# Antibody variants against an Actinomycetes Ltp-like domain

The target was the putative host cell surface-exposed lipoprotein Ltp-like HTH region domain-containing protein from Actinomycetes.

Target sequence: MKAAVEAEAKEKAEAEEKLAAEAEAKEELESGTTSQQNARRLAENYLEYSAFPRKSLISQLKYEGFSVKDATWALDHMSVDRNAQAAASAKNYLEYTAFSQKSLTEQLIYEGFTPKQATYGVSKTGL

Starting antibody Fv, numbered sequentially along each chain: VH: EVQLLESGGGLVQPGGSLRLSCAASGLDDVKYYTTWVRQAPGKGLEWVSGITEHGGITYYADSVKGRFTISRDNSKNTLYLQMNSLRAEDTAVYYCAKRNLYLRYIYYWGQGTLVTVSS VL: DIQMTQSPSSLSASVGDRVTITCRSSQGKKNYVAWYQQKPEKAPQSLIYATRLLVSGVPSRFSGSGSGTDFTLTISNLQPEDFATYYCQQSTIFFSTFGGGTKVEIK

A model of the two together, with the target as the first chain:
């Protein structure tokens, strides 16, 4: 019991150290301006909170005062599964209202998902 | 920069009707869920209704369901609230608001229009 | 039917004080809690979204925290312009509920 708790704590500490080292190496390889790095950090915070299509996330960063260039850089230097974002968005809509497959796909495309992403996302809902 | 201006408030008898309008000016690329929020005199904020910018999907607070209808005219960039069967408890300042669709907080508030329901 | 219980309903404080306002949701949901400030005869203004993120231009003396059902707004080093009424809000994608408000007054 105590040994397992100590092993878990050590494993967590090692995971945190590895994550910090990986983040530092990524910044060295992908160094951007301070503005670009701030745009990326804000986009990461937004994606922890809500599913976003790429186009709408760029628009959101522009609203916050970032240039299109810096917002685009930020999204190009992130690892984002955009199909998974479309699926999460589709499921969230269905929690609160009924959609046909066609109308949900059209809604996701309106929001800025590509037709492929929207079709994929709706396919994961069981519609 | 988006600006919102409400109109159509006034004094009305119980059982009467009013139609509120909210004219929006300015544009951005952010996606919104557009809403009405009201505040009775000396009281807090109460969400009333919302509508999506495309598809026209509408939702209502239980207190107004069946009596109020939210709608929009995209050609005029205008939001409406048709209020029927008005009651004294509907007396409030009514705010038009644009809420961020994803982040779910209100980006823009109008200045409000007063609706008074009194005999 | 989410309800937001906000407390206290009012408080008195002095410039420089640290004040804390709480909201409790009747149901645990994700961090879709926002905070608003309203001065007399004016529309509300947004302060915090996603429980802890500051709206652009909001002073860093405002902070938000919480999880599950309990959420707080903290104002450190209270300034004269911070005397106002504060509201929390929880939202689903389509429905919103506001707390009852907290009036912060000069002591």

All structures and binding effects described here were predicted by computation, and none was measured.

## Light-chain threonine 92 to methionine

The first mutant changed light-chain threonine 92 to methionine in CDR-L3, where the threonine packed against target Tyr96. Predicted affinity fell sharply. The mutant could not be placed reliably on the target, so its contacts were unknown. A long, flexible side chain may have fitted poorly where a compact one had sat.

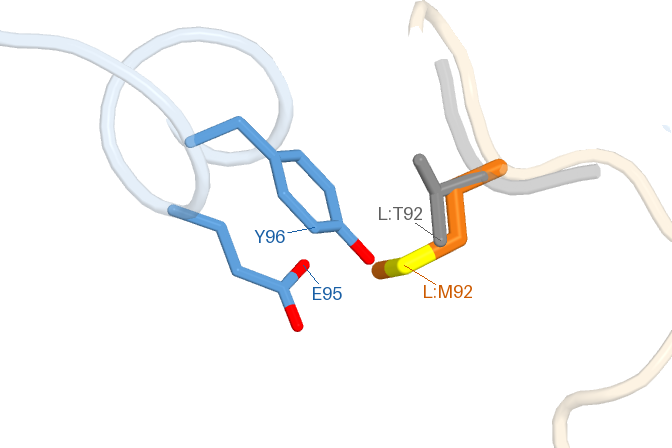
Light-chain threonine 92 to methionine, overlaid on the parent's pose near target Glu95 and Tyr96, with the old side chain gray, the new one orange and target residues blue. The close-ups each come from a single predicted structure, whose polar contacts are dashed; a bond that most other predictions lack is treated as absent in the text.

## Heavy-chain tyrosine 32 to serine, tyrosine 102 to aspartate and arginine 104 to asparagine

Heavy-chain Tyr32 only grazed target Tyr63, as heavy-chain Arg104 did target Asn92. Heavy-chain Tyr102, in CDR-H3, packed against target Phe52, Pro53, Ser56 and Glu111, and hydrogen-bonded to Ser56 and, through its backbone, Ser50.

Replacing all three brought a large predicted loss and left no dependable model of the complex. Aspartate was a plausible culprit, since it would put a negative charge near target Glu111 in place of a well-packed ring, but its effect was not isolated.

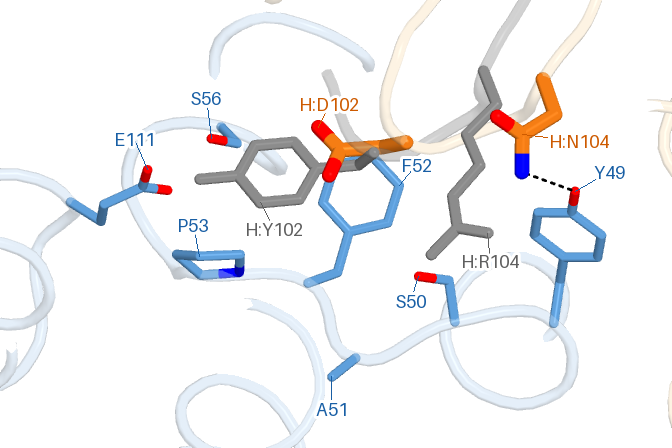
Heavy-chain tyrosine 102 to aspartate and arginine 104 to asparagine, with target Ser50, Phe52, Pro53, Ser56 and Glu111.

## Heavy-chain aspartate 29 to asparagine

In CDR-H1, heavy-chain Asp29 formed a salt bridge with target Lys62. With asparagine there, predicted binding was much weaker. The new residue merely brushed target Ser59. Because asparagine is similar in size but neutral, the missing charge was the likely cause.

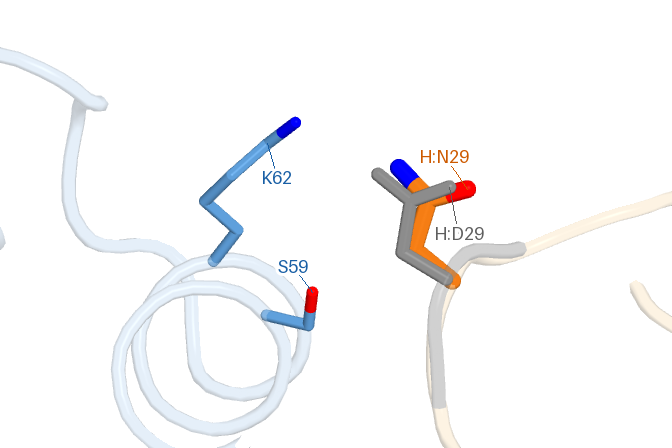
Heavy-chain aspartate 29 to asparagine, with target Ser59 and Lys62.

## Heavy-chain leucine 101 to asparagine and tyrosine 102 to phenylalanine

These CDR-H3 neighbors both packed against target Glu111, and heavy-chain Tyr102 also donated or accepted a hydrogen bond at target Ser56. The predicted effect of changing both was strongly negative.

Heavy-chain Asn101 hydrogen-bonded to target Glu111, while Phe102 kept the tyrosine's packing but lost its bond to target Ser56. Elsewhere, heavy-chain Tyr33 gained a hydrogen bond to target Tyr93, and heavy-chain Tyr59 lost one to target Thr97. Polar groups must shed water to pair up, so the new bonds may not have repaid the loss of leucine's packing.

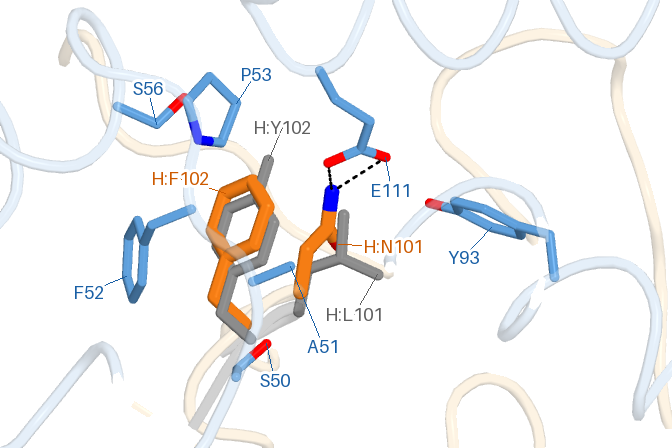
Heavy-chain leucine 101 to asparagine and tyrosine 102 to phenylalanine, with target Phe52, Pro53, Ser56, Tyr93 and Glu111.

## Heavy-chain isoleucine 57 to glycine and leucine 103 to glutamine

Heavy-chain Ile57, in CDR-H2, rested on target Phe99, and heavy-chain Leu103 lay against target Tyr46, Phe52 and Gln60. Together the changes were predicted to weaken binding greatly, and the binding geometry became uncertain. Both took a hydrophobic side chain away from an aromatic surface, so either could have been responsible.

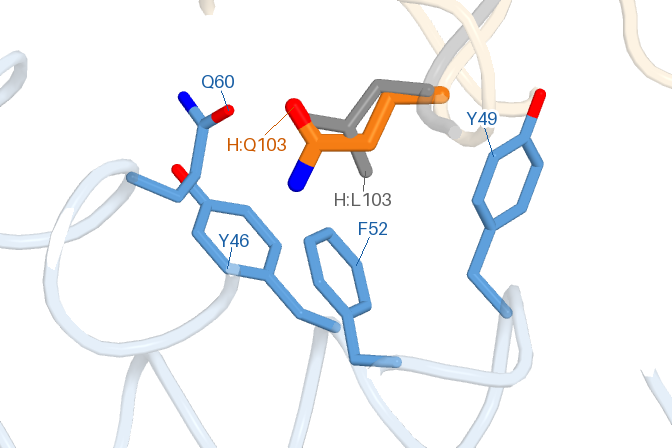
Heavy-chain leucine 103 to glutamine, overlaid on the parent's pose with target Tyr46, Tyr49, Phe52 and Gln60.

## Heavy-chain tyrosine 108 to leucine

Heavy-chain Tyr108, at the end of CDR-H3, packed against target Tyr63. Leucine produced a steep fall in predicted affinity. No trustworthy arrangement of the complex emerged, but the result suggested that the flat ring or its hydroxyl supplied something hydrophobicity alone could not.

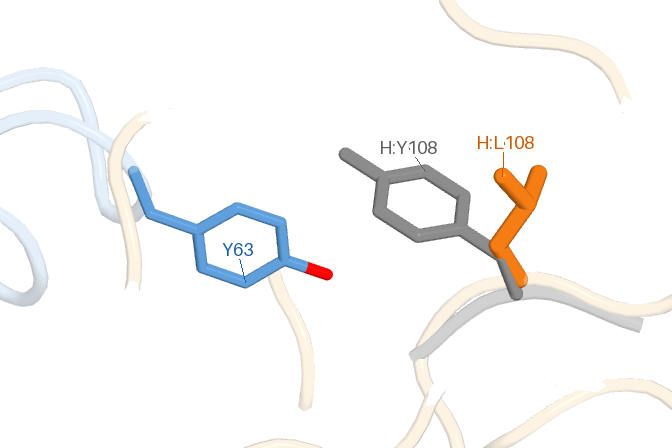
Heavy-chain tyrosine 108 to leucine, with target Tyr63.

## Heavy-chain tyrosine 102 to phenylalanine and light-chain isoleucine 93 to leucine

This mutant removed the hydroxyl of heavy-chain Tyr102, which bonded to target Ser56, and reshaped light-chain Ile93, which packed against target Tyr93 and Tyr96. Predicted affinity rose, and the mutant became the parent.

Heavy-chain Phe102 retained the ring's packing and the backbone bond to target Ser50. Light-chain Leu93 kept both tyrosine contacts and also reached target Asn92, perhaps because its different branching fitted better. Light-chain Arg52 gained a hydrogen bond to target Asn45. Neither change could be credited alone, but the earlier loss with Phe102 now seemed more likely to have involved heavy-chain Asn101.

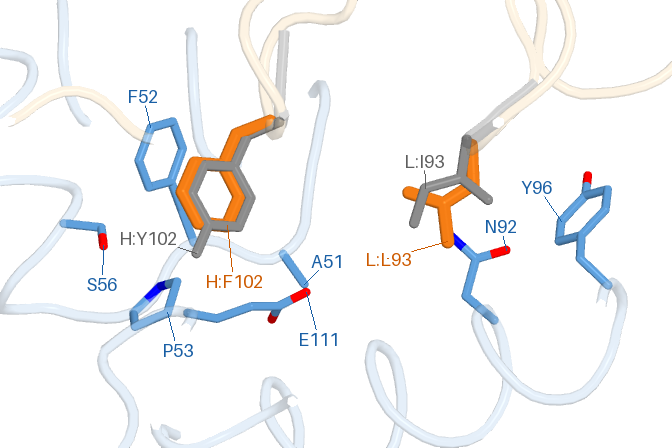
Heavy-chain tyrosine 102 to phenylalanine and light-chain isoleucine 93 to leucine, with target Phe52, Pro53, Ser56, Asn92, Tyr96 and Glu111.

## Light-chain arginine 52 to lysine

In CDR-L2, light-chain Arg52 hydrogen-bonded to target Asn45 and formed a salt bridge with target Glu48. Lysine gave a predicted gain and was carried into the next parent. It made neither polar contact, packing against target Tyr49 instead. Its hydrocarbon stem may have suited that ring, although the contacts did not clearly explain why the trade was favorable.

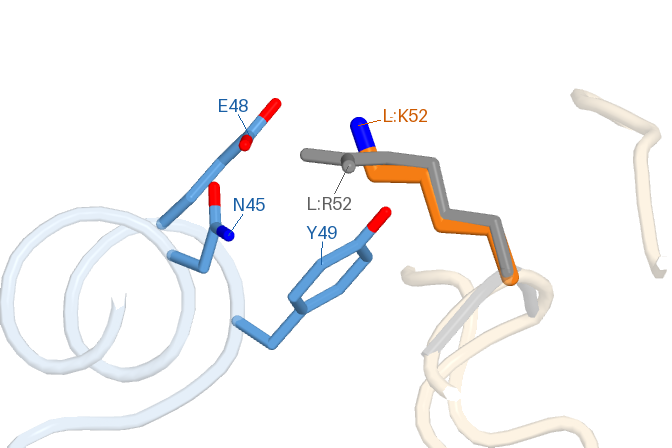
Light-chain arginine 52 to lysine, with target Asn45, Glu48 and Tyr49.

## Heavy-chain glutamate 53 to aspartate and phenylalanine 102 to tyrosine

Heavy-chain Glu53, in CDR-H2, hydrogen-bonded to target Tyr110, while heavy-chain Phe102 packed against target Phe52, Pro53, Ser56 and Glu111. With the acid shortened and the hydroxyl restored, predicted binding was weaker than the parent's.

Heavy-chain Asp53 touched target Tyr110 without bonding to it, probably for lack of reach. Heavy-chain Tyr102 regained the bond to target Ser56 but lost contact with Glu111, which heavy-chain Leu101 picked up. Either change could have contributed.

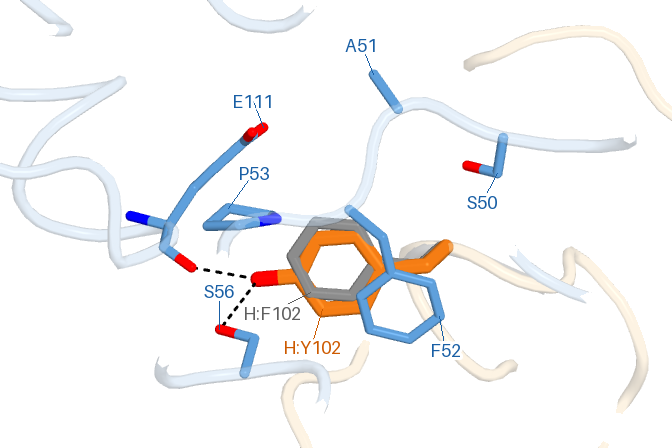
Heavy-chain phenylalanine 102 to tyrosine, with target Ser50, Phe52, Pro53, Ser56 and Glu111.

## Heavy-chain histidine 54 to phenylalanine and arginine 104 to tyrosine

Heavy-chain His54 packed against target Gln107 and Tyr110, whereas heavy-chain Arg104 had only a glancing contact with target Asn92. The pair of changes caused a large predicted loss.

Heavy-chain Phe54 kept only the contact with target Tyr110, and neighboring Glu53 lost its hydrogen bond to that residue. Heavy-chain Tyr104 just skimmed target Ser50 and Asn92. A wholly nonpolar ring may have suited position 54 poorly, or the arginine may have helped to support CDR-H3.

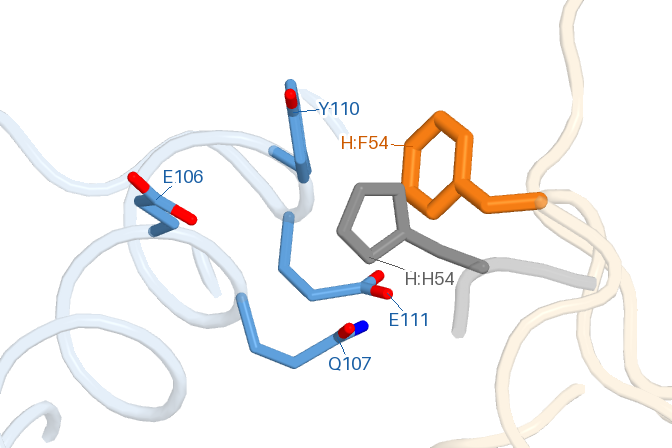
Heavy-chain histidine 54 to phenylalanine, with target Glu106, Gln107, Tyr110 and Glu111.

## Heavy-chain lysine 31 to isoleucine

Heavy-chain Lys31, in CDR-H1, lay against target Tyr110. Isoleucine left predicted affinity essentially unchanged, so the parent was retained.

The new side chain packed against target Tyr110 and Glu111, and heavy-chain Leu101 and Leu103 gained contacts with target Glu111 and Tyr49, respectively. However, heavy-chain Tyr108 lost its packing on target Tyr63, and light-chain Tyr32 lost its bond to the backbone of target Tyr49. These shifts may have canceled out.

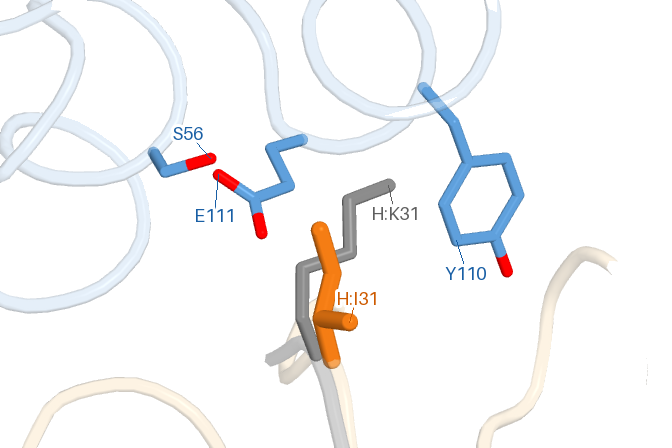
Heavy-chain lysine 31 to isoleucine, with target Ser56, Tyr110 and Glu111.

## Heavy-chain lysine 31 to isoleucine, histidine 54 to tyrosine and tyrosine 107 to alanine

Heavy-chain Lys31 and His54 both touched target Tyr110, with His54 also meeting Gln107. In CDR-H3, heavy-chain Tyr107 hydrogen-bonded to target Gln60 and packed against Tyr63. The combined predicted effect was positive, and this mutant became the parent.

Heavy-chain Tyr54 kept the histidine's contacts and extended to target Glu106, adding packing and a hydrogen bond that phenylalanine could not make. Heavy-chain Ile31 again reached target Glu111, while Ala107 had little contact beyond a touch on target Tyr63. Light-chain Lys30 gained a bond to the backbone of target Glu48. Since Ile31 alone had been neutral, Tyr54 was a plausible source of the gain, though Ala107 or the combination could also have mattered.

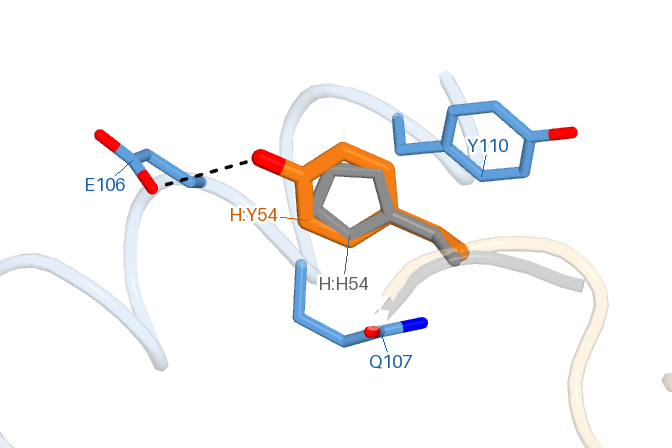
Heavy-chain histidine 54 to tyrosine, with target Glu106, Gln107 and Tyr110.

## Heavy-chain aspartate 29 to asparagine and light-chain phenylalanine 94 to tyrosine

Heavy-chain Asp29 still paired with target Lys62, and light-chain Phe94, in CDR-L3, packed against target Tyr93 and Tyr96. Changing both was predicted to weaken binding substantially.

Heavy-chain Asn29 made no lasting contact, and light-chain Lys30 lost its bond to target Glu48. Light-chain Tyr94 preserved the ring's packing. The broken salt bridge was the likelier cause, given the earlier result with Asn29 alone.

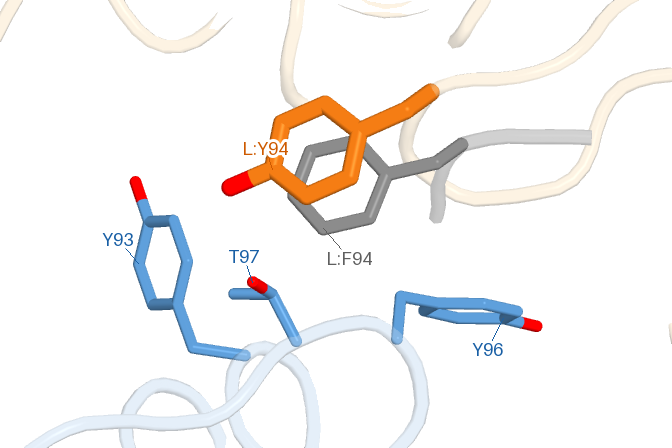
Light-chain phenylalanine 94 to tyrosine, with target Tyr93, Tyr96 and Thr97.

## Heavy-chain phenylalanine 102 to methionine and light-chain phenylalanine 94 to serine

Heavy-chain Phe102 sat among target Phe52, Pro53, Ser56 and Glu111, and light-chain Phe94 against target Tyr93 and Tyr96. Without the two rings, predicted affinity fell far below the parent's.

Heavy-chain Met102 lost contact with target Ser56, and light-chain Ser94 with target Tyr93. Light-chain Lys30 and Tyr32 also lost bonds to the target backbone, although heavy-chain Leu103 gained one to target Tyr49. Poorer filling of either site could have loosened the interface.

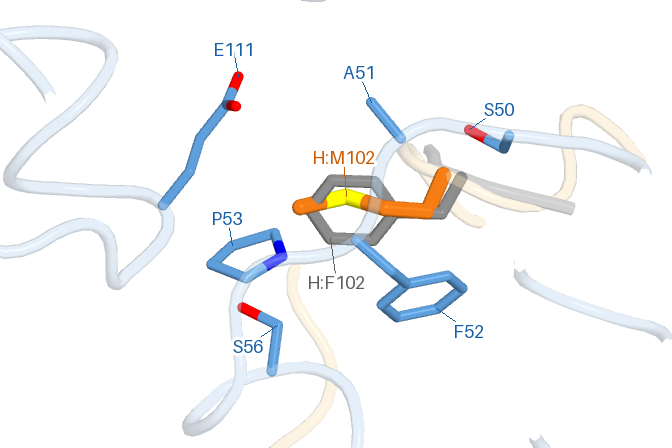
Heavy-chain phenylalanine 102 to methionine, with target Ser50, Phe52, Pro53, Ser56 and Glu111.

## Light-chain tyrosine 32 to serine

In CDR-L1, light-chain Tyr32 packed against target Tyr49 and Ser50 and hydrogen-bonded to their backbone. With serine, predicted binding was about the same, and the parent stayed.

Light-chain Ser32 kept only the packing on target Tyr49. Light-chain Lys30 and Ala50 also lost contacts, while light-chain Leu53 gained one with target Leu42. The contacts did not explain why these losses cost so little.

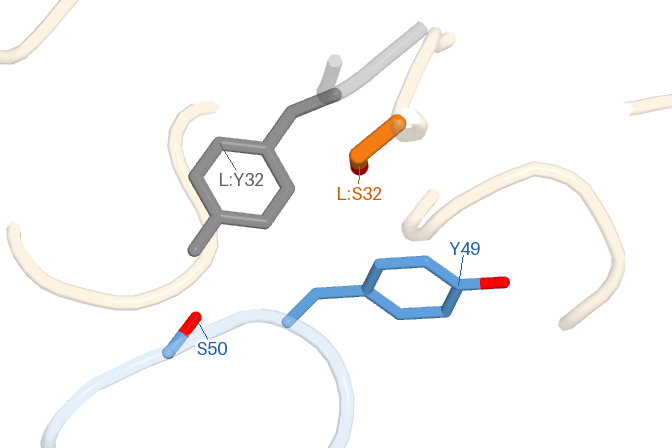
Light-chain tyrosine 32 to serine, with target Tyr49 and Ser50.

## The resulting antibody

The best design was the parent established by the mutant with Ile31, Tyr54 and Ala107: VH: EVQLLESGGGLVQPGGSLRLSCAASGLDDVIYYTTWVRQAPGKGLEWVSGITEYGGITYYADSVKGRFTISRDNSKNTLYLQMNSLRAEDTAVYYCAKRNLFLRYIAYWGQGTLVTVSS VL: DIQMTQSPSSLSASVGDRVTITCRSSQGKKNYVAWYQQKPEKAPQSLIYATKLLVSGVPSRFSGSGSGTDFTLTISNLQPEDFATYYCQQSTLFFSTFGGGTKVEIK

It carried heavy-chain Ile31, Tyr54, Phe102 and Ala107, together with light-chain Lys52 and Leu93. Its predicted binding was much stronger than that of the starting antibody, and its interface was modelled with confidence.

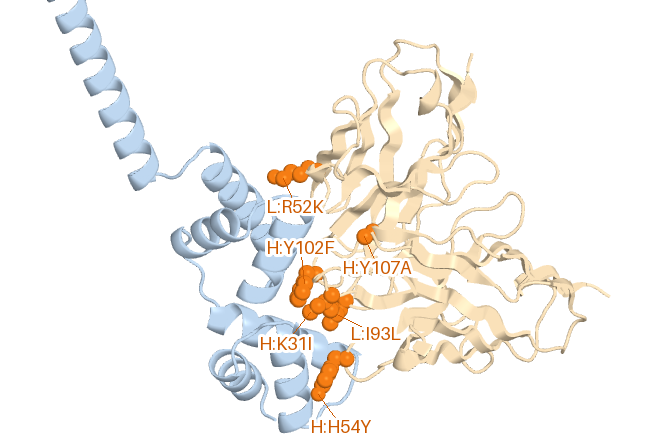
The whole final complex, with the target pale blue, the antibody pale orange and the side chains that differ from the start as orange spheres.

## What the predictions favored

The predictions favored hydrophobic and aromatic side chains against the target's rings. Heavy-chain Phe102 and Leu103 covered the patch around target Phe52, heavy-chain Tyr108 met target Tyr63, and heavy-chain Ile57 met target Phe99. Around target Tyr93 and Tyr96, the preferred light-chain set was a compact Thr92, an aliphatic Leu93 and an aromatic Phe94.

Among polar contacts, the best supported was a negative charge at heavy-chain position 29, facing target Lys62. Near target Glu106 and Tyr110, the favored pairing was a long acid at heavy-chain position 53 and a hydrogen-bonding ring at 54, though that evidence came from combined changes. Beside target Tyr49, lysine outperformed arginine at light-chain position 52, while heavy-chain position 31 and light-chain position 32 tolerated substitution.

The predictions argued against neutralizing heavy-chain Asp29, or placing methionine at light-chain position 92 or leucine at heavy-chain position 108. They also disfavored combinations that put polar side chains at heavy-chain positions 101 or 103 or removed the ring at 102. An added hydrogen bond did not by itself signal stronger predicted binding.